Client: My target is a SKP1-like protein from Salicaceae, possibly just one domain of it: MASSETTTKVLKLKTSDNEVFEVEEKAALQSGIIKSMVEDGYGTDDAIPLFNVEKKTLAKIVEWLKKHASDASKDELEKWDADFVDVDTDSLYDLLLASNYLSVEVLLGQLVQKVADMIKGKQPEEIRKLFNIKNDFTPEEEEEIRKDNAWAFKL

The starting binder is a 65-residue minibinder: DFEEKMKEDAERFGGKKGLNFREFLEEGYEIARVLPPSITFEEFKKFYLENPKIFSLLFEKIYLN

Folding the sequences together gives this model.
């Protein structure tokens, strides 16, 4: 027999820190960047380089890609996705940047929705506390920002 | 450029909530600072311009939802 009945093509994805991940093509093509690179002829024999995604972050994204390429029901995905985005803010930031760079549009929307839900209706002081952001601006620095953006205060 | 992008975002997102542009700049700036670890305004401007899709989606979900 020359080959198996259904060939699941596997793409090799190489991280910025040189780790290689093997991902089924149907899962990987949920990334607009990977899809474009495959359409341009990448990924036949060589790994597809992902210059701005490190192995720790890509591992999490691959987990999401596999789940969303599976036979899971819509209800199962909703529960799984809610758990997936329930992470610390540093991880949320890393996933958000990487999903944007990879153009995983569905995941990007979910991550942005999580951030929006965390901050909607809060005052700046509450937001800084939630995300461990120190207020580094003095009153003088805030005034200089207003002067530098005087065009913004004419509305 | 940054000024042009902020004006576009303020018109697109701020008007629906009733914010004037100054209110949008102050509120949107604090929202946008959530994402980068950077602390300088120049670094914020760079991050904001480099990630237009992130900020468009974020403002859409906060102000247009």
């Amino acid at each position: 027999m020359a080959s198996s009945e259904t060939t699941t093509k596997v793409l090799k994805l190489k991280t910025s820190d040189n780790e290689v991940f093997e991902v089924e093509e149907k899962a990987a093509l949920q990334s607009g960047i990977i899809k474009s690179m495959v359409e341009d002829g990448y990924g036949t024999d060589d790994a597809i380089p992902l210059f701005n995604v490190e192995k720790k972050t890509l591992a999490k994204i691959v987990e999401w890609l596999k789940k969303h390429a599976s036979d899971a029901s819509k209800d199962e995905l909703e529960k799984w996705d809610a758990d997936f985005v329930d992470v610390d803010t540093d991880s949320l930031y890393d996933l958000l940047l990487a999903s944007n760079y990879l153009s995983v549009e569905v995941l990007l929307g979910q991550l942005v929705q999580k951030v929006a839900d965390m901050i909607k209706g809060k005052q700046p002081e509450e937001i800084r506390k939630l995300f461990n952001i120190k207020n580094d601006f003095t009153p003088e620095e805030e005034e200089e920002i207003r002067k530098d953006n005087a065009w913004a205060f004419k509305l | 450029d940054f000024e042009e992008k902020m004006k576009e975002d303020a018109e697109r997102f701020g008007g629906k909530k009733g914010l004037n542009f100054r209110e949008f700049l102050e509120e949107g700036y604090e929202i946008a600072r959530v994402l980068p670890p950077s602390i300088t305004f120049e670094e914020f401007k760079k991050f904001y311009l480099e990630n237009p899709k992130i900020f468009s989606l974020l403002f859409e979900k906060i102000y247009l939802n």

Where does it sit?

Consultant: The structures and binding effects I describe are all computed predictions, not measurements. The binder lies along the target's C-terminal helices. Its second and fourth helices cover a largely hydrophobic surface that includes target Tyr93, Leu96, Val112, Val115 and Ile119, while its first and second helices meet Trp151 and Phe153 near the target's end. Each candidate is compared with the parent, meaning the best design so far.

Client: What's N20I+R22L likely to do to binding?

Consultant: Likely diminish it greatly. In the parent, binder Asn20 is a loop residue with no stable hold on the target, and Arg22 rests against target Phe153. The candidate can't be placed reliably, so there are no new contacts to interpret, and neither edit can be singled out.

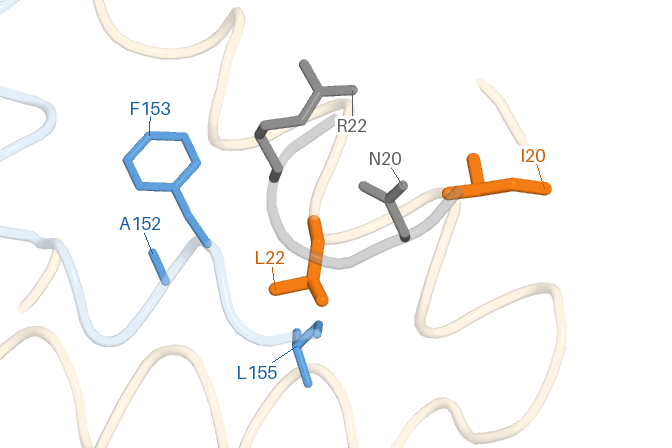
N20I+R22L laid onto the parent's pose near target Ala152, Phe153 and Leu155, with old side chains gray, new ones orange and target residues blue. Only one of the repeated predictions is pictured each time, with dashes for its possible hydrogen bonds; the discussion ignores those that don't recur across predictions.

Client: Will the target be bound less tightly after I39L+I62V?

Consultant: No, about equally tightly by prediction, so the parent stays. Binder loop residue 39 gives up only a faint contact with target Asp136 and Phe137. In the fourth helix, Val62 keeps target Ala116 but no longer reaches Ile119. A slightly smaller hydrocarbon seems tolerable there.

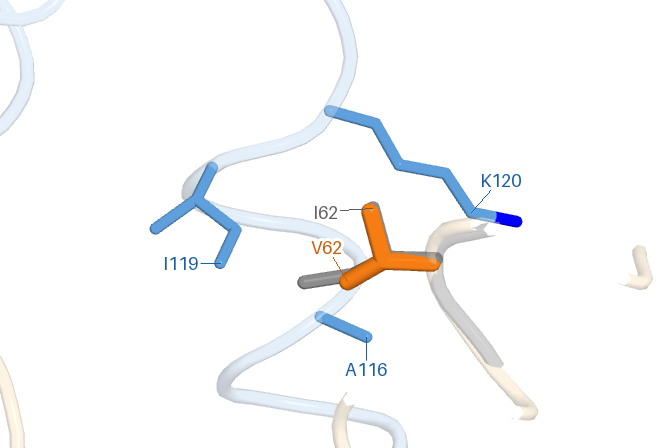
I62V beside target Ala116, Ile119 and Lys120.

Client: Is the P36K variant worth pursuing for binding?

Consultant: Yes, it's predicted to bind far better, and it becomes the parent. Pro36, in the loop after the binder's second helix, only grazes target Tyr93. Lysine lies against that ring and forms a salt bridge with target Asp90, plausibly suiting both with its hydrocarbon stem and charged tip. The pose also shifts, bringing binder Leu35 onto target Leu96 while some contacts, including binder Glu30's salt bridge with target Arg128, drop away.

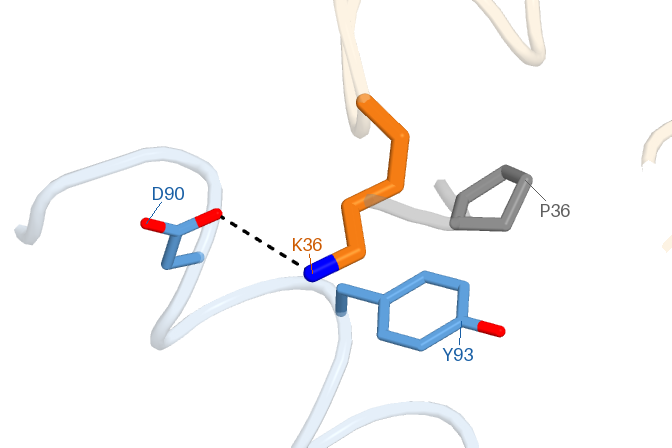
P36K with target Asp90 and Tyr93, the old binder laid onto the new pose.

Client: What's E11F likely to do to binding?

Consultant: Likely nothing, so it isn't kept. Neither glutamate nor phenylalanine at this position in the binder's first helix engages the target consistently, so the ring has no evident partner.

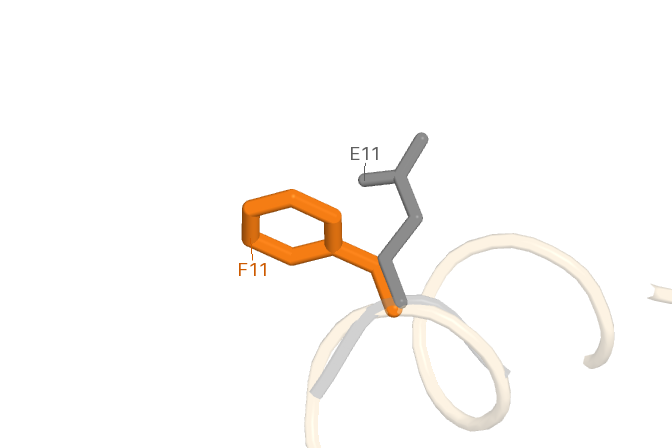
E11F, the old binder laid onto the new pose, with no target residue close enough to draw.

Client: Will the target be bound less tightly after N20W+E27V?

Consultant: Yes, less tightly, the prediction says. Binder residue 20 still finds no lasting partner. In the second helix, Val27 meets target Pro124, which Glu27 doesn't, while binder Lys61 loses a backbone hydrogen bond to target Lys120. The contacts don't clearly explain the decline.

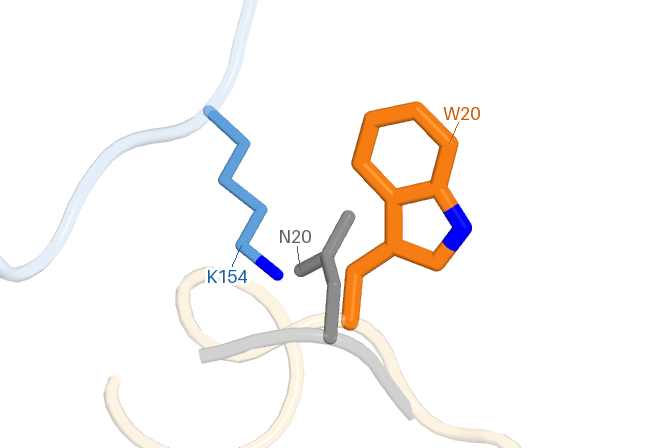
N20W near target Lys154, the old binder laid onto the new pose.

Client: Is the I54T variant worth pursuing for binding?

Consultant: No, it's predicted to bind far worse. Ile54, in the binder's fourth helix, sits against target Leu96 and Asn100. Threonine hydrogen-bonds to Asn100 but lets go of Leu96. I infer that a polar bond is a poor substitute for a well-fitted hydrophobic side chain here.

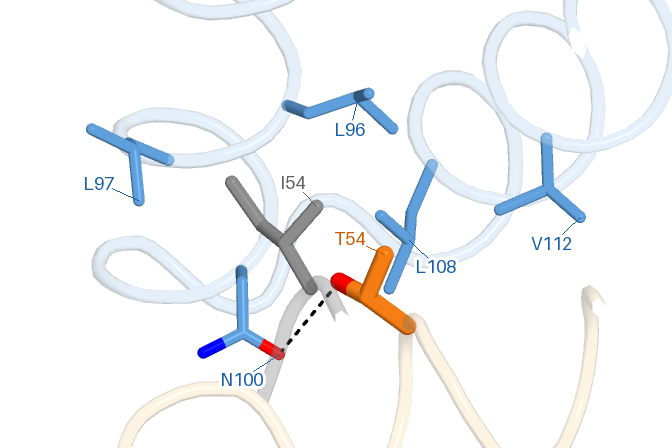
I54T among target Leu96, Leu97, Asn100, Leu108 and Val112.

Client: What's I62T likely to do to binding?

Consultant: Likely diminish it sharply. Binder Ile62 covers target Ala116 and Ile119, whereas threonine keeps only Ile119, and binder Lys61's backbone bond to target Lys120 goes too. Valine, almost the same size, is tolerated in I39L+I62V, so the likelier problem is a hydroxyl against a nonpolar patch.

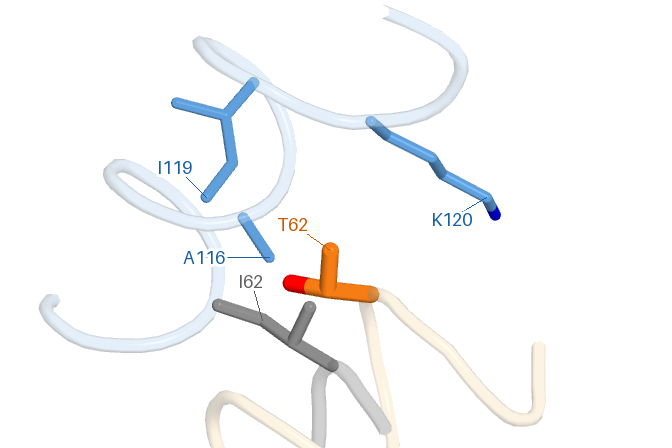
I62T beside target Ala116, Ile119 and Lys120.

Client: Will the target be bound less tightly after E30I+K61E?

Consultant: No, more tightly in the model, and this becomes the parent, with P36K retained. In the binder's second helix, Glu30 just brushes target Ile127, while Ile30 settles against both Pro124 and Ile127. In the fourth helix, Glu61 keeps lysine's contacts with target Gln113 and Ala116, and has a salt bridge to Lys120 in place of a backbone bond. Both the hydrophobic cover and the charge pairing could help, but their shares can't be separated.

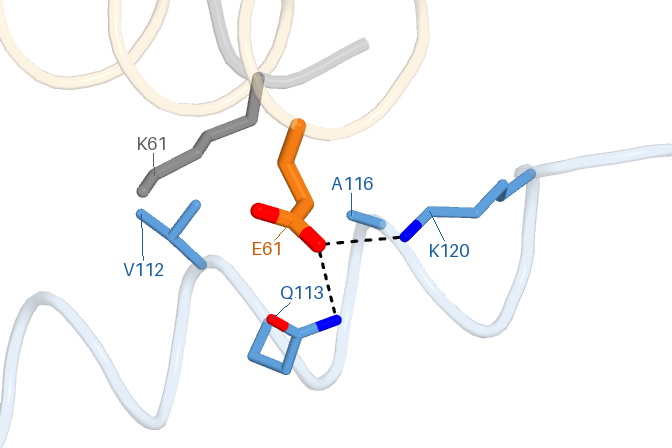
K61E with target Val112, Gln113, Ala116 and Lys120.

Client: Is the I54Y variant worth pursuing for binding?

Consultant: No, the expected binding is much worse. In this parent, binder Ile54 contacts target Leu96, Leu97 and Asn100. Tyrosine keeps Leu96 but trades the others for Leu108 and Val112. Taken with threonine, that suggests a spot that needs isoleucine's shape as well as its hydrophobicity.

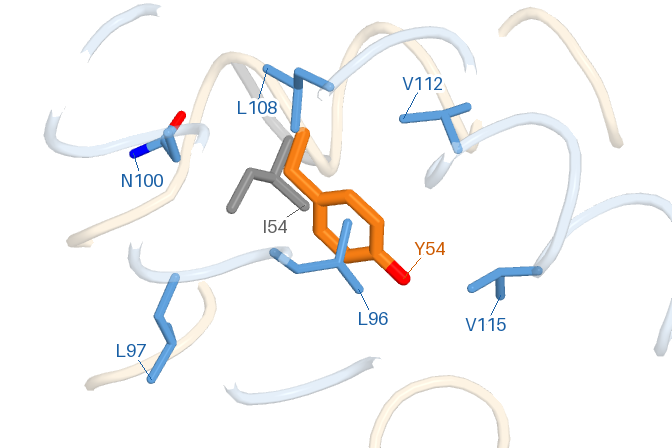
I54Y among target Leu96, Leu97, Asn100, Leu108, Val112 and Val115.

Client: What's E27Y likely to do to binding?

Consultant: Likely diminish it. Binder Glu27 hardly reaches target Pro124. Tyrosine leans on it and hydrogen-bonds to the backbone of target Lys122, although binder Leu35 loses target Leu92. The cause is unclear, but as in the candidate with Val27, added contact with Pro124 brings no overall benefit.

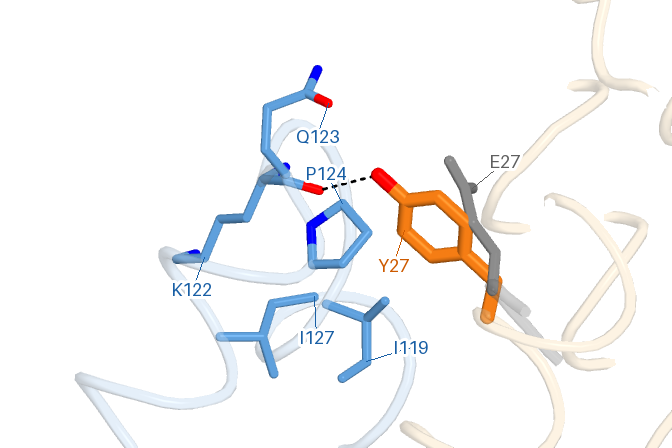
E27Y near target Lys122, Gln123, Pro124 and Ile127.

Client: Will the target be bound less tightly after F41N?

Consultant: Yes, it's modelled as less tight. Phe41, in the binder's third helix, spans target Phe137, Glu141 and Ile145, and asparagine retains only Ile145. A small amide probably can't replace the ring's broad nonpolar face, even with a salt bridge appearing between binder Lys45 and target Asp148.

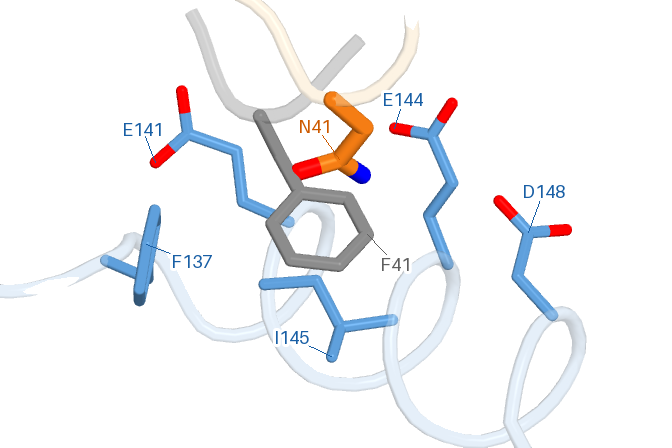
F41N near target Phe137, Glu141, Glu144, Ile145 and Asp148.

Client: Is the R22Y+L58V variant worth pursuing for binding?

Consultant: No, it's expected to bind worse. Arg22, in the binder's second helix, pairs with target Glu142 and touches Phe153, though it lies near the like-charged Arg146. Tyrosine exchanges all that for target Ile145. In the fourth helix, Val58 meets target Val112 and Val115 just as leucine does, but with less bulk. Either edit could be responsible.

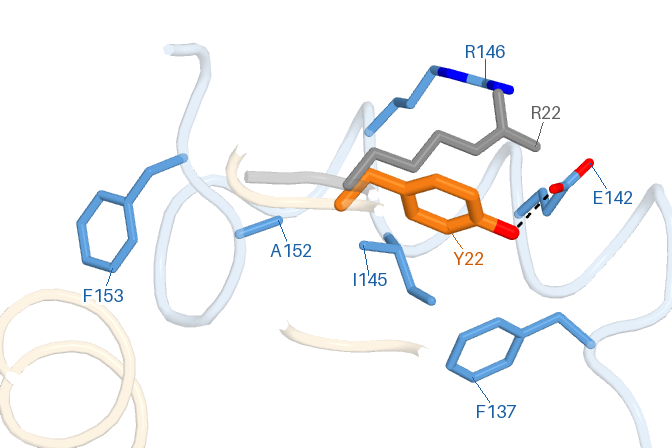
R22Y near target Phe137, Glu142, Ile145, Arg146 and Phe153.

Client: What's L25F likely to do to binding?

Consultant: Likely diminish it substantially. Leu25, in the binder's second helix, skims target Ile145 and Asn149. Phenylalanine engages Ile145 more fully, but binder Val34 loses target Ile119, and binder Lys36 loses its salt bridge to target Asp90. The larger ring may be nudging the binder out of position.

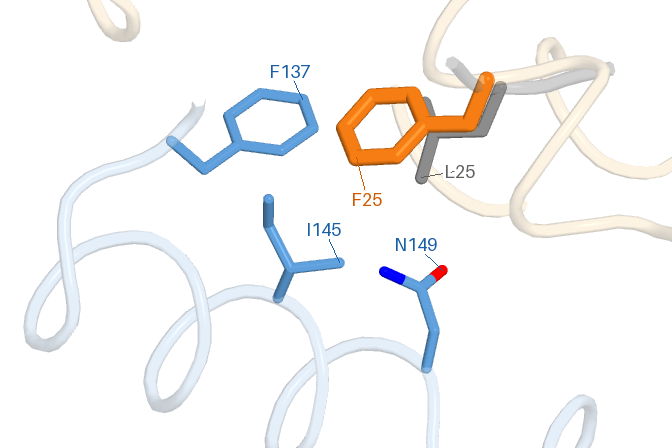
L25F beside target Phe137, Ile145 and Asn149.

Client: Will the target be bound less tightly after L58M?

Consultant: Yes, weaker binding is predicted. Methionine keeps binder Leu58's contacts with target Val112 and Val115 and adds Ala116, so contacts alone don't explain it. Perhaps leucine's branched shape fits more snugly than a long, flexible chain.

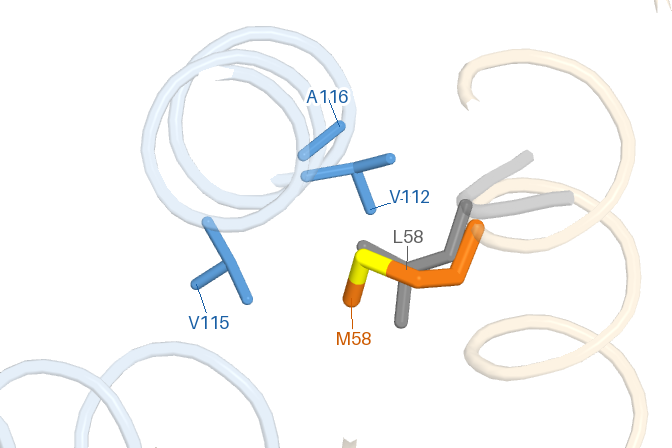
L58M against target Val112, Val115 and Ala116.

Client: Is the E3H+R22N variant worth pursuing for binding?

Consultant: Not for binding; the prediction is about unchanged, so the parent stays. In the binder's first helix, residue 3 switches from target Trp151 to Asp148. Asn22 hydrogen-bonds to target Asn149, giving up arginine's Phe153 contact and Glu142 salt bridge but also its closeness to Arg146. Those changes may offset one another, and Arg22 appears replaceable.

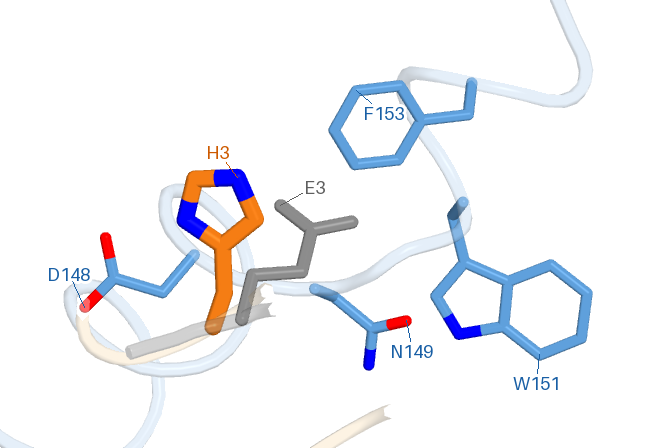
E3H near target Asp148, Asn149, Trp151 and Phe153.

Client: What's F47L+K53L likely to do to binding?

Consultant: Likely very little, and neither edit is carried forward. In the binder's third helix, Leu47 reaches target Tyr93 and Leu97 as phenylalanine does. In the fourth, Leu53 keeps target Leu108 but lacks lysine's salt bridge to Glu105. Preserving the nonpolar contacts may be enough at these positions.

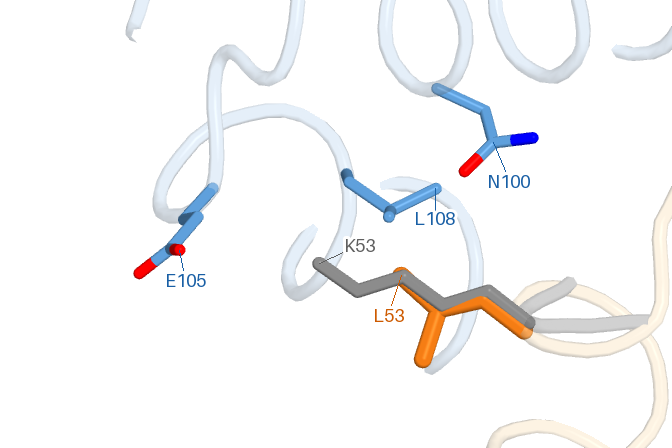
K53L near target Asn100, Glu105 and Leu108.

Client: Will the target be bound less tightly after K7M+L35D?

Consultant: Yes, far less tightly by prediction. In the binder's first helix, Met7 rests on target Trp151 just as lysine does. Leu35, late in the second helix, nestles among target Leu92, Tyr93, Leu96 and Val115. Aspartate loses both leucines, and neighboring Lys36 loses target Asp90. A charge in that hydrophobic pocket is the likelier cause, though the pair doesn't isolate it.

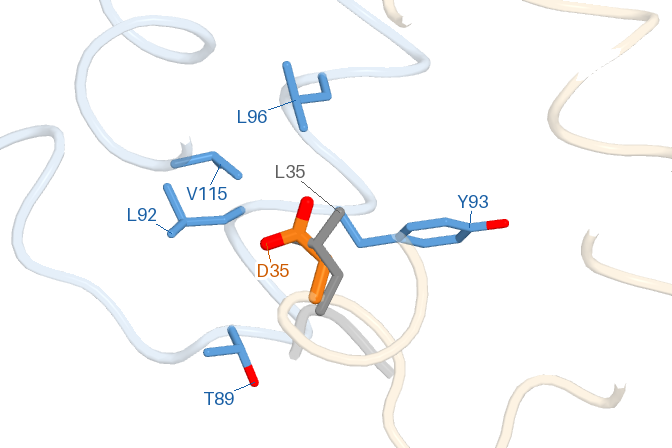
L35D among target Thr89, Leu92, Tyr93, Leu96 and Val115.

Client: Is the I30W variant worth pursuing for binding?

Consultant: No, its computed binding is worse. Binder Ile30 lies against target Pro124 and Ile127, while tryptophan keeps Pro124 and swaps Ile127 for Arg128. That suggests a compact hydrophobic side chain suits this patch better than a large ring.

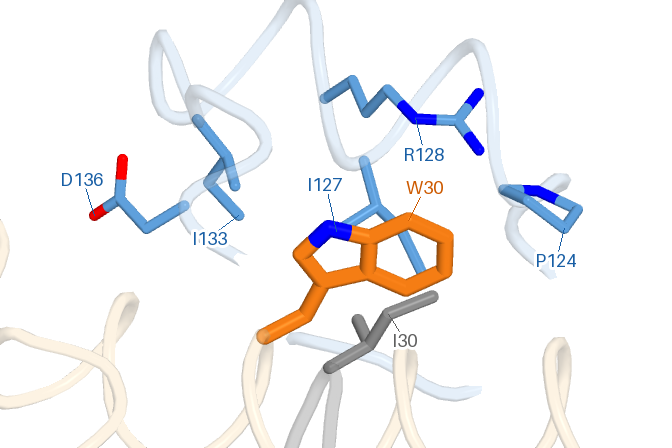
I30W near target Pro124, Ile127, Arg128, Ile133 and Asp136.

Client: What's E3L+L58A likely to do to binding?

Consultant: Likely diminish it greatly. Binder Leu3 moves from target Trp151 to Asp148, as histidine does in the roughly neutral E3H+R22N. Ala58 loses target Val115 and scarcely reaches Val112, and binder Ile54 loses target Leu97. I suspect the gap left by alanine, although both edits could contribute.

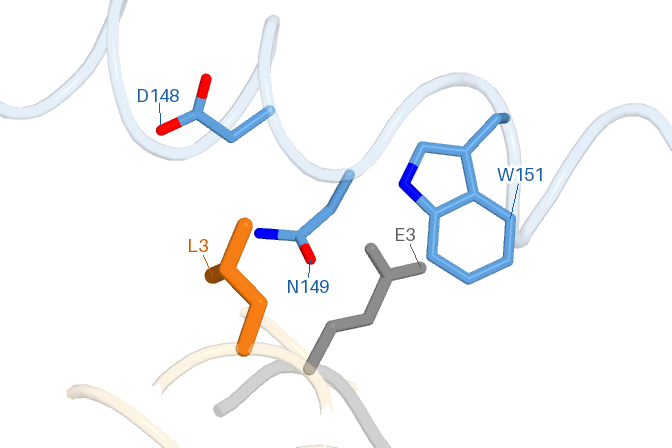
E3L near target Asp148, Asn149 and Trp151.

Client: Which design is best overall, and what does this target want from a binder?

Consultant: The best carries E30I+P36K+K61E. It has a confidently modelled interface and is predicted to bind far better than the start: DFEEKMKEDAERFGGKKGLNFREFLEEGYIIARVLKPSITFEEFKKFYLENPKIFSLLFEEIYLN

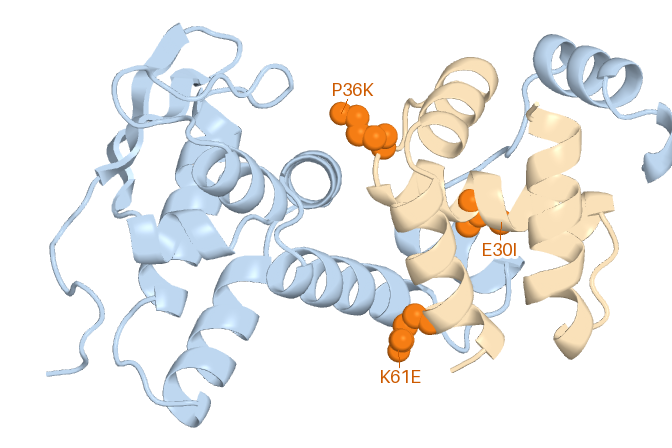
The whole final complex, with the target pale blue, the binder pale orange and side chains that differ from the start as orange spheres.

Consultant: The predictions favor a closely fitted hydrophobic center. That means binder Leu35 among target Leu92, Tyr93, Leu96 and Val115, Ile54 against target Leu96 and Leu97, Leu58 on target Val112 and Val115, and isoleucine or perhaps valine at 62 by target Ala116. They also favor binder Phe41 across target Phe137 and Ile145, and a compact hydrophobic residue at 30 by target Pro124 and Ile127.

Around that center, they favor complementary charges: binder Lys36 by target Asp90 and Tyr93, which comes with the largest gain, and Glu61 by target Lys120, whose support is shared with Ile30. Binder positions 3, 11, 39, 47 and 53 look more forgiving, though mostly on evidence from paired edits.

They disfavor polar or charged replacements at binder positions 35, 41, 54 and 62, larger rings at 25, 27, 30 and 54, and shrinking or lengthening Leu58. An extra contact or hydrogen bond doesn't by itself improve predicted binding, and the fit of the side chain appears to matter more.